# Fitting a nanobody to the β-strands of a DUF4926 protein

How do you grip a surface that is both greasy and acidic? This site on a DUF4926 domain-containing protein from an unclassified Nostoc combines hydrophobic β-strands, a glycine-rich loop and scattered carboxylates. A binder has to cover the nonpolar side chains without burying a charge or a backbone polar group that has no partner.

The target sequence: MSYSIADDEHETVMVRIGEIVQYIDNYGMQSEGEILSVDSDLNMLYVADGGLIATLSWIHADQLIGD

The starting nanobody: QVQLVESGGGSVQAGGSLRLSCAASGNTDSIVFMGWFRQAPGKEREGVAALKTSNGRTYYADSVKGRFTVSLDNAKNTVYLQMNSLKPEDTALYYCAALTPDEDDPDSTTKTYNYWGQGTQVTVSA

A model of the two together, with the target as the first chain:
């Protein structure tokens, strides 16, 4: 299922649950994570970020980075 | 609502092998990651290996790469840590951990492993 979310610059992106995205994490580091859920009203995504210390985080659409 | 039980620890001489098991029960469908951690006396707990349950992707500490392998048996909800070429510095209490979405804490912005086993001791003699 696709969701439409917008960053602070009003640029709309389409995302899907299960999609792997590149983003800036809540500590300012570039990372990648799988979208588990989307809150379209808040323009936020719940991402599963792997690694030796794995995390689940709510991030804002502004934190997404493109290739 | 997830319980984790480790087994397989023991004593072995350097160069030997052990296989740790971690059986998960309860709401196991909610587990997104499973990981292995270890803590030696007087040291901080450190990550050893982790596995993403949806696709089987694995992650390893540099100190164990090439020697340890993490794997998952989905049918038994059991994660394994195969430890080969063991060294005395691998001596530690090894913990299994699981990371699930916390449906009772919607305001949490970032979380990490929220379920832990009791630990199983691994002792490697020179």
């Amino acid at each position: 299922m696709s969701y439409s979310i917008a960053d602070d610059e009003h640029e709309t992106v389409m995302v899907r649950i299960g999609e792997i995205v590149q983003y800036i994490d809540n500590y300012g580091m570039q990372s990648e994570g799988e979208i588990l859920s989307v809150d379209s009203d808040l323009n936020m995504l719940y991402v599963a970020d792997g690694g030796l210390i794995a995390t689940l985080s709510w991030i804002h659409a502004d934190q997404l980075i493109g290739d | 609502q997830v319980q984790l039980v480790e087994s397989g620890g023991g004593s072995v001489q350097a160069g030997g092998s052990l296989r740790l098991s971690c059986a998960a029960s309860g709401n196991t469908d909610s587990i997104v990651f499973m990981g292995w951690f270890r803590q030696a006396p007087g040291k901080e707990r450190e990550g050893v290996a982790a596995l993403k349950t949806s696709n089987g992707r694995t992650y390893y500490a540099d100190s164990v790469k090439g020697r340890f392998t993490v794997s998952l048996d989905n049918a038994k909800n059991t994660v394994y840590l195969q430890m080969n070429s063991l060294k005395p510095e691998d001596t530690a209490l090894y913990y299994c951990a699981a990371l699930t979405p916390d449906e009772d804490d919607p305001d949490s912005t970032t979380k990490t492993y929220n379920y832990w086993g009791q630990g199983t001791q691994v002792t490697v003699s020179a």

Residues are numbered sequentially along each chain, not by an antibody scheme. All structures and binding outcomes here are computed, and none has been measured. Each mutant is built on the working design, the best so far, and compared with it.

## V32→F

Under V32→F, predicted affinity moves downward. In CDR1, V32 only grazes target L36, A48 and L56, and with phenylalanine there the complex cannot be placed reliably. The surroundings are nonpolar, but they may be too cramped for a ring.

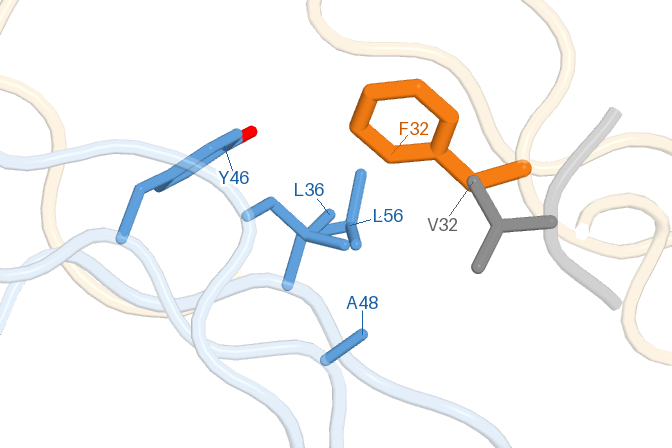
V32→F beside target L36, Y46, A48 and L56, with the old side chain gray, the new one orange and the target blue. Only one of the repeated predictions is pictured each time, with dashes for its possible hydrogen bonds; some don't hold up in repeat predictions, and the text doesn't count them.

## K52→S + K111→G

Against the working design, K52→S + K111→G is predicted to lose on binding. K52 in CDR2 forms a salt bridge with target E34, while K111 in CDR3 lies against target L56 and pairs with its backbone. The mutant's binding mode is uncertain. Serine cannot supply the charge and glycine may loosen the pairing, so either could be responsible.

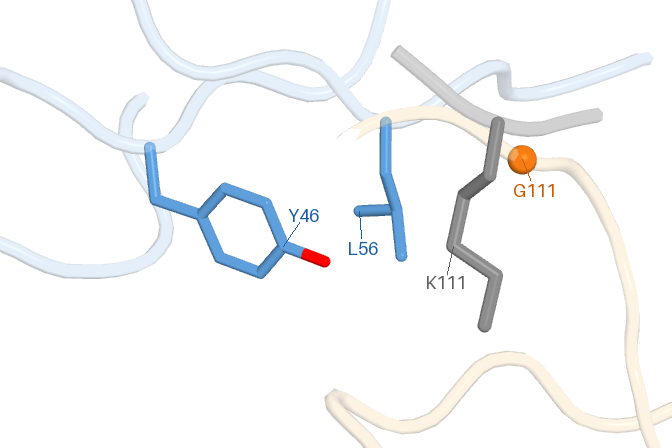
K111→G near target Y46 and L56.

## Y59→F + P106→L

For Y59→F + P106→L, predicted affinity declines. Without its hydroxyl, the CDR2 ring still rests on target G50 and G51. In CDR3, leucine packs against target W58, which proline only brushed. These contacts don't explain the loss.

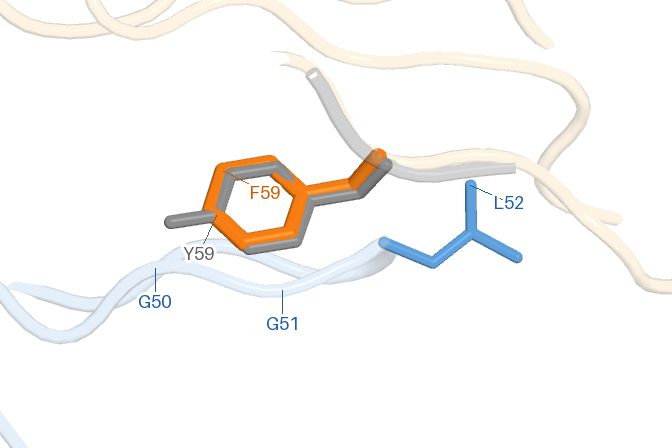
Y59→F beside target G50, G51 and L52.

## L99→I + P101→V

The computed call for L99→I + P101→V is a large loss. In CDR3, L99 covers target A54, T55 and L56, and P101 also leans on that leucine. No dependable pose emerges for the mutant. Both replacements stay hydrophobic but branch at the β-carbon, which suggests that shape matters here.

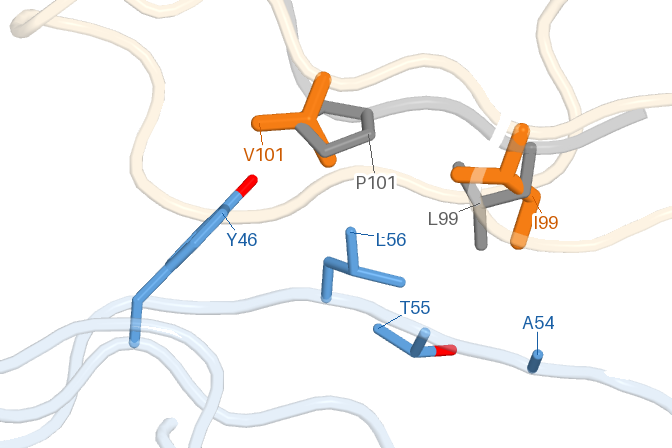
L99→I + P101→V with target Y46, A54, T55 and L56.

## K52→D + R57→Y + T110→S + T112→I

With K52→D + R57→Y + T110→S + T112→I, modelled affinity falls sharply, and the pose is unresolved. In CDR2, K52 and R57 pair with target E34 and E32. In CDR3, T110 hydrogen-bonds to target N26 and S57, and T112 to the backbone of target A54. The mutations remove both positive charges, bring an acid near an acid and delete the hydroxyl at binder position 112, offering several possible causes.

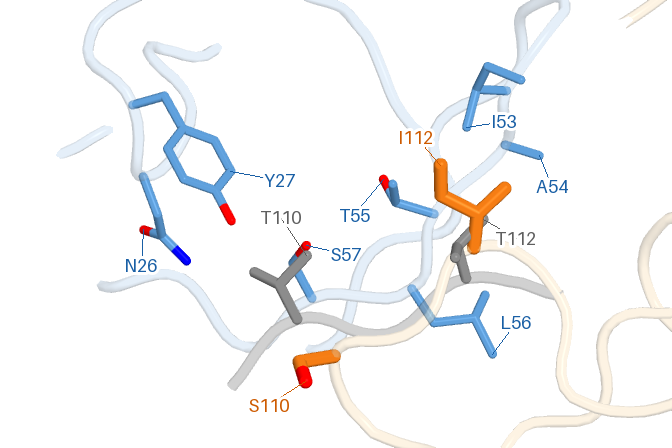
T110→S + T112→I, overlaid on the earlier pose, near target N26, Y27 and I53 through S57.

## K111→T + T112→D

K111→T + T112→D is predicted to bind less well than the working design. The backbone pairing with target L56 and the hydrogen bond to target A54 give way to glancing contact. Binder N55 gains a hydrogen bond to target E34, but framework F37 loses target I53, among other shifts. CDR3 seems to lose its hold on the strand, perhaps because aspartate cannot donate a hydrogen bond as threonine's hydroxyl does.

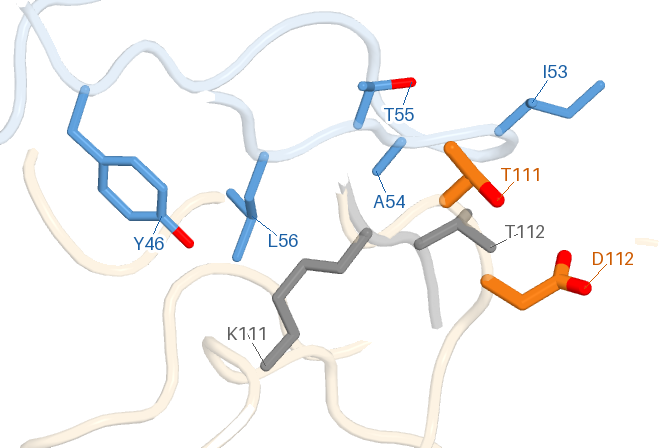
K111→T + T112→D beside target Y46 and I53 through L56.

## F33→Y + R57→Y + T109→K + T112→V

For F33→Y + R57→Y + T109→K + T112→V, expected affinity declines steeply, with no trustworthy pose. F33 in CDR1 sits on target A48, D49, G50 and A54, where an added hydroxyl may not fit. T109 pairs with target W58 through its backbone, which lysine could in principle do too. The side chains that bonded to target E32 and A54 are also replaced, so the blame cannot be assigned.

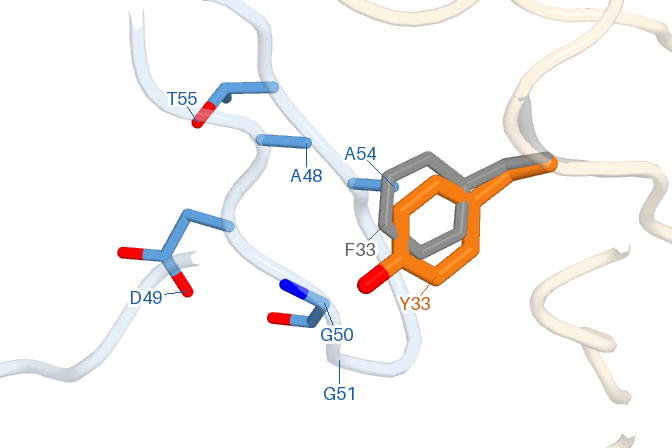
F33→Y, overlaid on the earlier pose, near target A48 through G51, A54 and T55.

## T100→N + Y113→N

The prediction for T100→N + Y113→N is a large loss, and the binder's placement becomes unclear. In CDR3, T100 skims target L56 and Y113 packs against target A54. Asparagine is a poor match for such nonpolar neighbors, and losing the ring might also unsettle the loop.

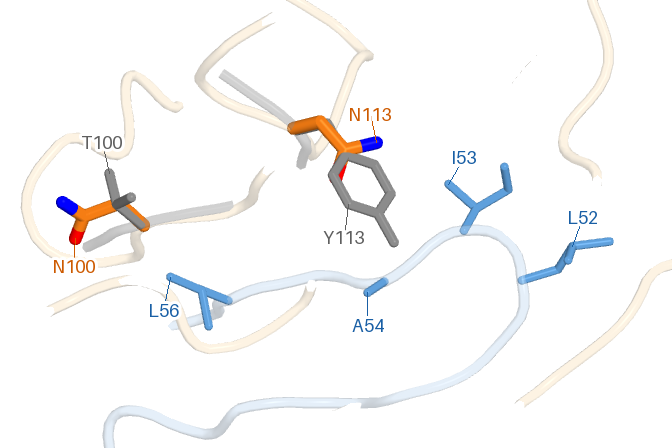
T100→N + Y113→N, overlaid on the earlier pose, near target L52, I53, A54 and L56.

## A50→L + T109→L

Under A50→L + T109→L, predicted affinity barely moves. At binder position 50 in CDR2, leucine trades alanine's contact with target L52 for target G50, G51 and A54. L109 keeps the backbone bond to target W58, which needs no particular side chain. The starting sequence remains the working design.

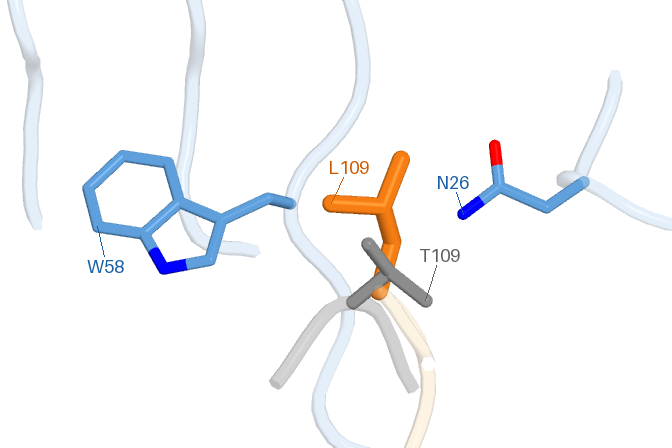
T109→L beside target N26 and W58.

## S108→T + K111→I

Against the working design, S108→T + K111→I is expected to win on binding. S108 in CDR3 only brushed target W58, whereas T108 makes a backbone hydrogen bond with target N26. I111 keeps both the pairing and the packing with target L56, and binder V32 settles against target L36. Isoleucine favors strand geometry and suits a leucine neighbor, though its share of the gain is unknown. Both mutations carry forward.

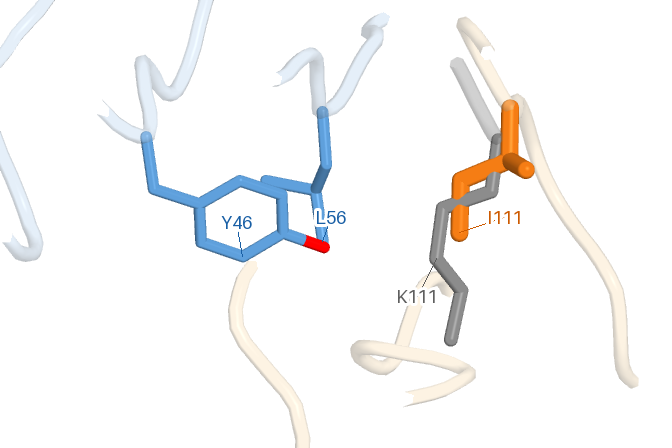
K111→I beside target Y46 and L56.

## K52→T + D104→A + T108→I + I111→P

For K52→T + D104→A + T108→I + I111→P, computed affinity drops heavily, and no convincing complex forms. D104 hardly meets target W58, but T108 bonds to target N26 and K52 to target E34. Threonine cannot replace that salt bridge, and proline lacks the amide hydrogen used in strand pairing, a plausible problem opposite target L56.

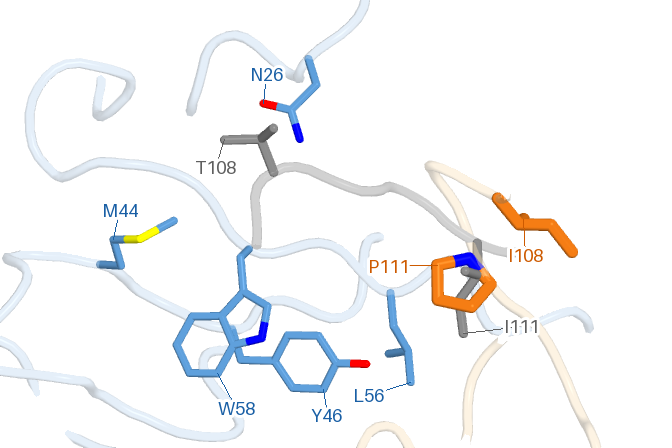
T108→I + I111→P with target N26, M44, Y46, L56 and W58.

## P101→V

The modelled call for P101→V alone is a loss. Proline now touches target Y46 and L56, and valine keeps only the tyrosine. Binder T110 also loses its hydrogen bond to target N26 and its packing on target Y27, suggesting that the change spreads through CDR3.

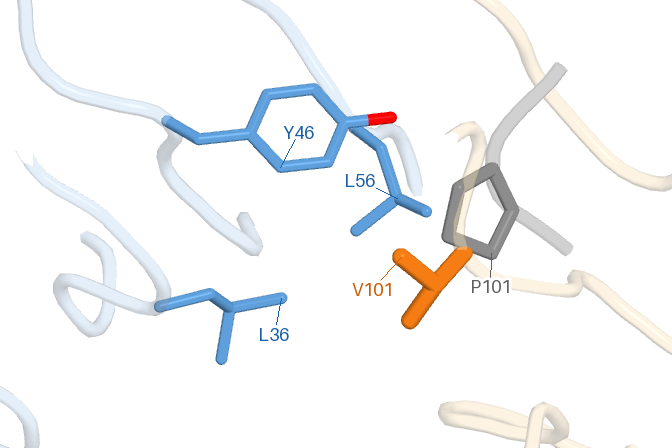
P101→V among target L36, Y46 and L56.

## P101→R

Under P101→R, predicted affinity moves upward. Arginine gives up proline's contact with target L56 but packs against target Y46 and L36, hydrogen-bonding to the latter's backbone. Nearby, binder D102 gains a backbone hydrogen bond with target Y46, and binder E103 packs on target Y46 and W58.

Valine has shown that simply removing proline is not enough. Arginine's advantage is probably its reach, with a nonpolar stem and a hydrogen-bonding tip. R101 joins the working design.

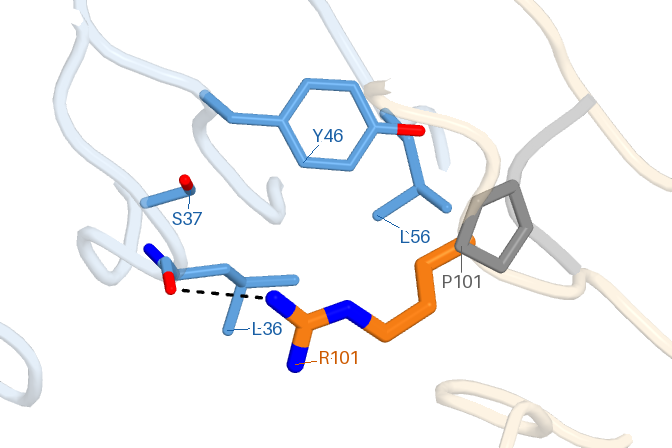
P101→R among target L36, S37, Y46 and L56.

## F33→L + D102→R

Against the working design, F33→L + D102→R is predicted to lose badly on binding, and its pose is in doubt. Leucine lacks the flat face that F33 lays over target A48, G50 and A54. D102 bonds to target Y46 through the backbone, but reversing its charge beside binder R101 could reshape the loop.

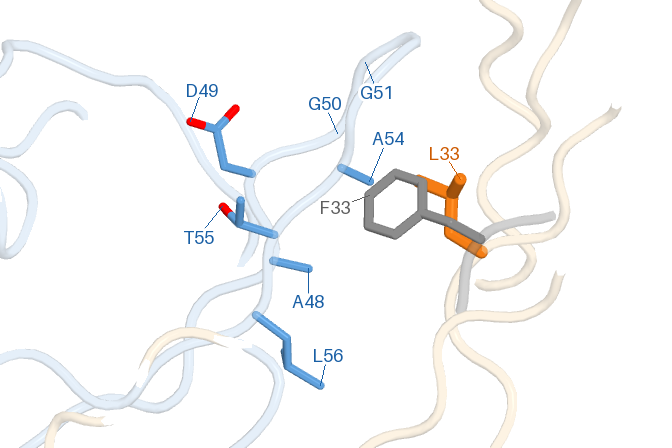
F33→L near target A48 through G51 and A54 through L56.

## F33→Y + L99→W + R101→W + I111→F

For F33→Y + L99→W + R101→W + I111→F, predicted affinity declines sharply, leaving no reliable pose. The original residues fit against target L36, A48, A54 and L56. Enlarging them all probably overcrowds this patch, and tryptophan is unlikely to reproduce the hydrogen bond from R101 to target L36.

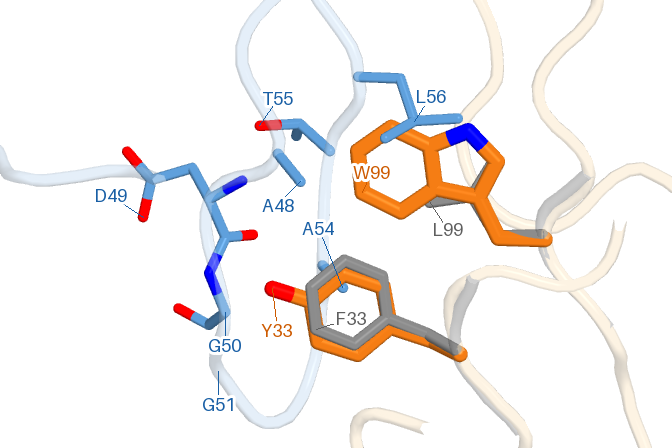
F33→Y + L99→W, overlaid on the earlier pose, near target A48 through G51 and A54 through L56.

## E103→R

The computed call for E103→R is a loss. E103 packs on target Y46 and W58 and makes a backbone hydrogen bond with the tryptophan, while arginine merely grazes the tyrosine. Even on an acidic target, positive charge apparently needs the right location.

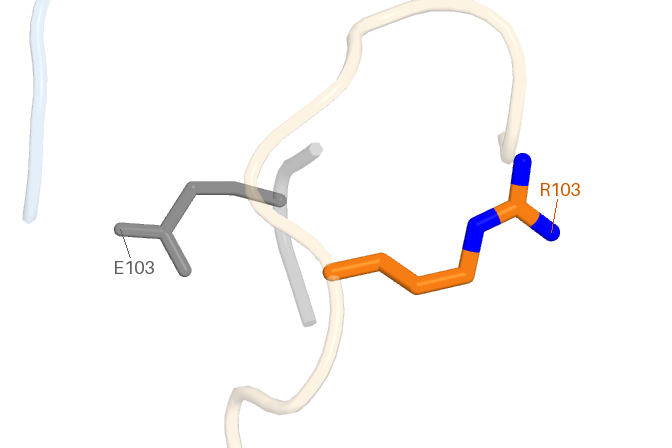
E103→R, with the old binder overlaid on the new pose and no target residue close enough to draw.

## D29→S + T100→V + D105→N + P106→R

Under D29→S + T100→V + D105→N + P106→R, expected affinity rises. Binder position 29 in CDR1 makes no lasting contact either way, and V100 skims target L56 as threonine did. In CDR3, N105 turns a faint contact with target W58 into a backbone hydrogen bond. R106 gives up proline's packing on target L42, stays against target W58 and forms a salt bridge with target D39.

The new bonds and the removal of acidic side chains may all help, but no mutation is tested alone. All four are kept.

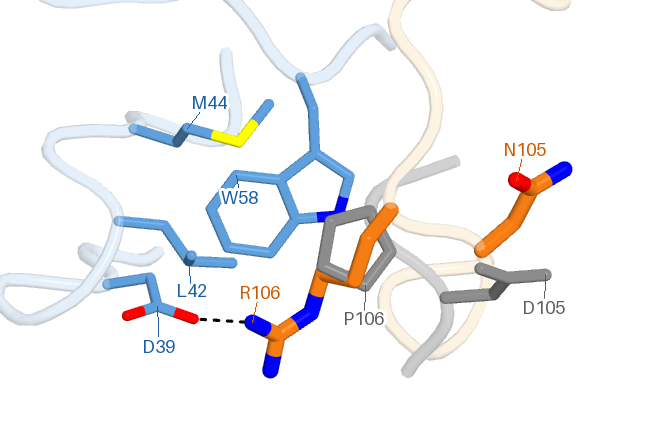
D105→N + P106→R with target D39, L42, M44 and W58.

## The resulting design

The best design carries D29→S + T100→V + P101→R + D105→N + P106→R + S108→T + K111→I. It is predicted to bind far better than the start, with a confidently modelled interface.

Its sequence: QVQLVESGGGSVQAGGSLRLSCAASGNTSSIVFMGWFRQAPGKEREGVAALKTSNGRTYYADSVKGRFTVSLDNAKNTVYLQMNSLKPEDTALYYCAALVRDEDNRDTTTITYNYWGQGTQVTVSA

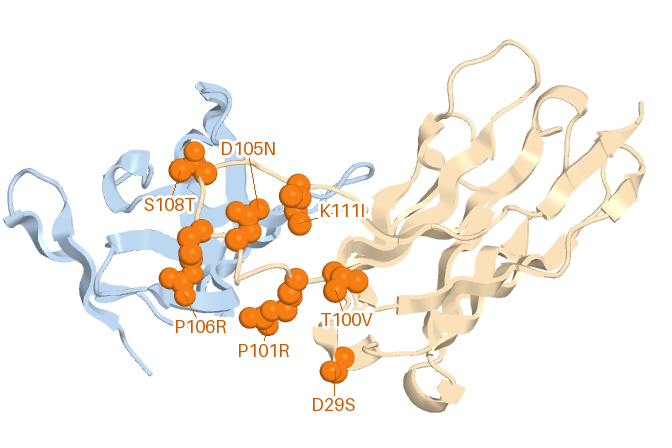
The whole final complex, with the target pale blue, the binder pale orange and the side chains that differ from the start as orange spheres.

## What this target wants

The predictions favor a CDR3 that runs along the target strand from A54 to W58. Binder I111 supplies backbone pairing and a nonpolar side chain, flanked by the hydrogen-bonding threonines T110 and T112. Binder V32, F33 and L99 cover the nonpolar center with a small branched side chain, a flat ring and a leucine, while binder F37, A50 and Y59 cradle the glycine-rich loop.

Around that center, the models favor long, positive side chains with specific partners: binder K52 for target E34, R106 for target D39 and R101 for the backbone of target L36. Binder D102, E103, N105 and T108 add backbone hydrogen bonds that probably depend on loop shape.

Avoid extra bulk at binder position 32, valine at 101 and arginine at 103, each of which lowers predicted affinity alone. The evidence from combined mutations is less direct, but it argues against crowding the center with aromatics, removing the charge of binder K52, replacing binder F33 or T112, or putting glycine or proline at binder position 111.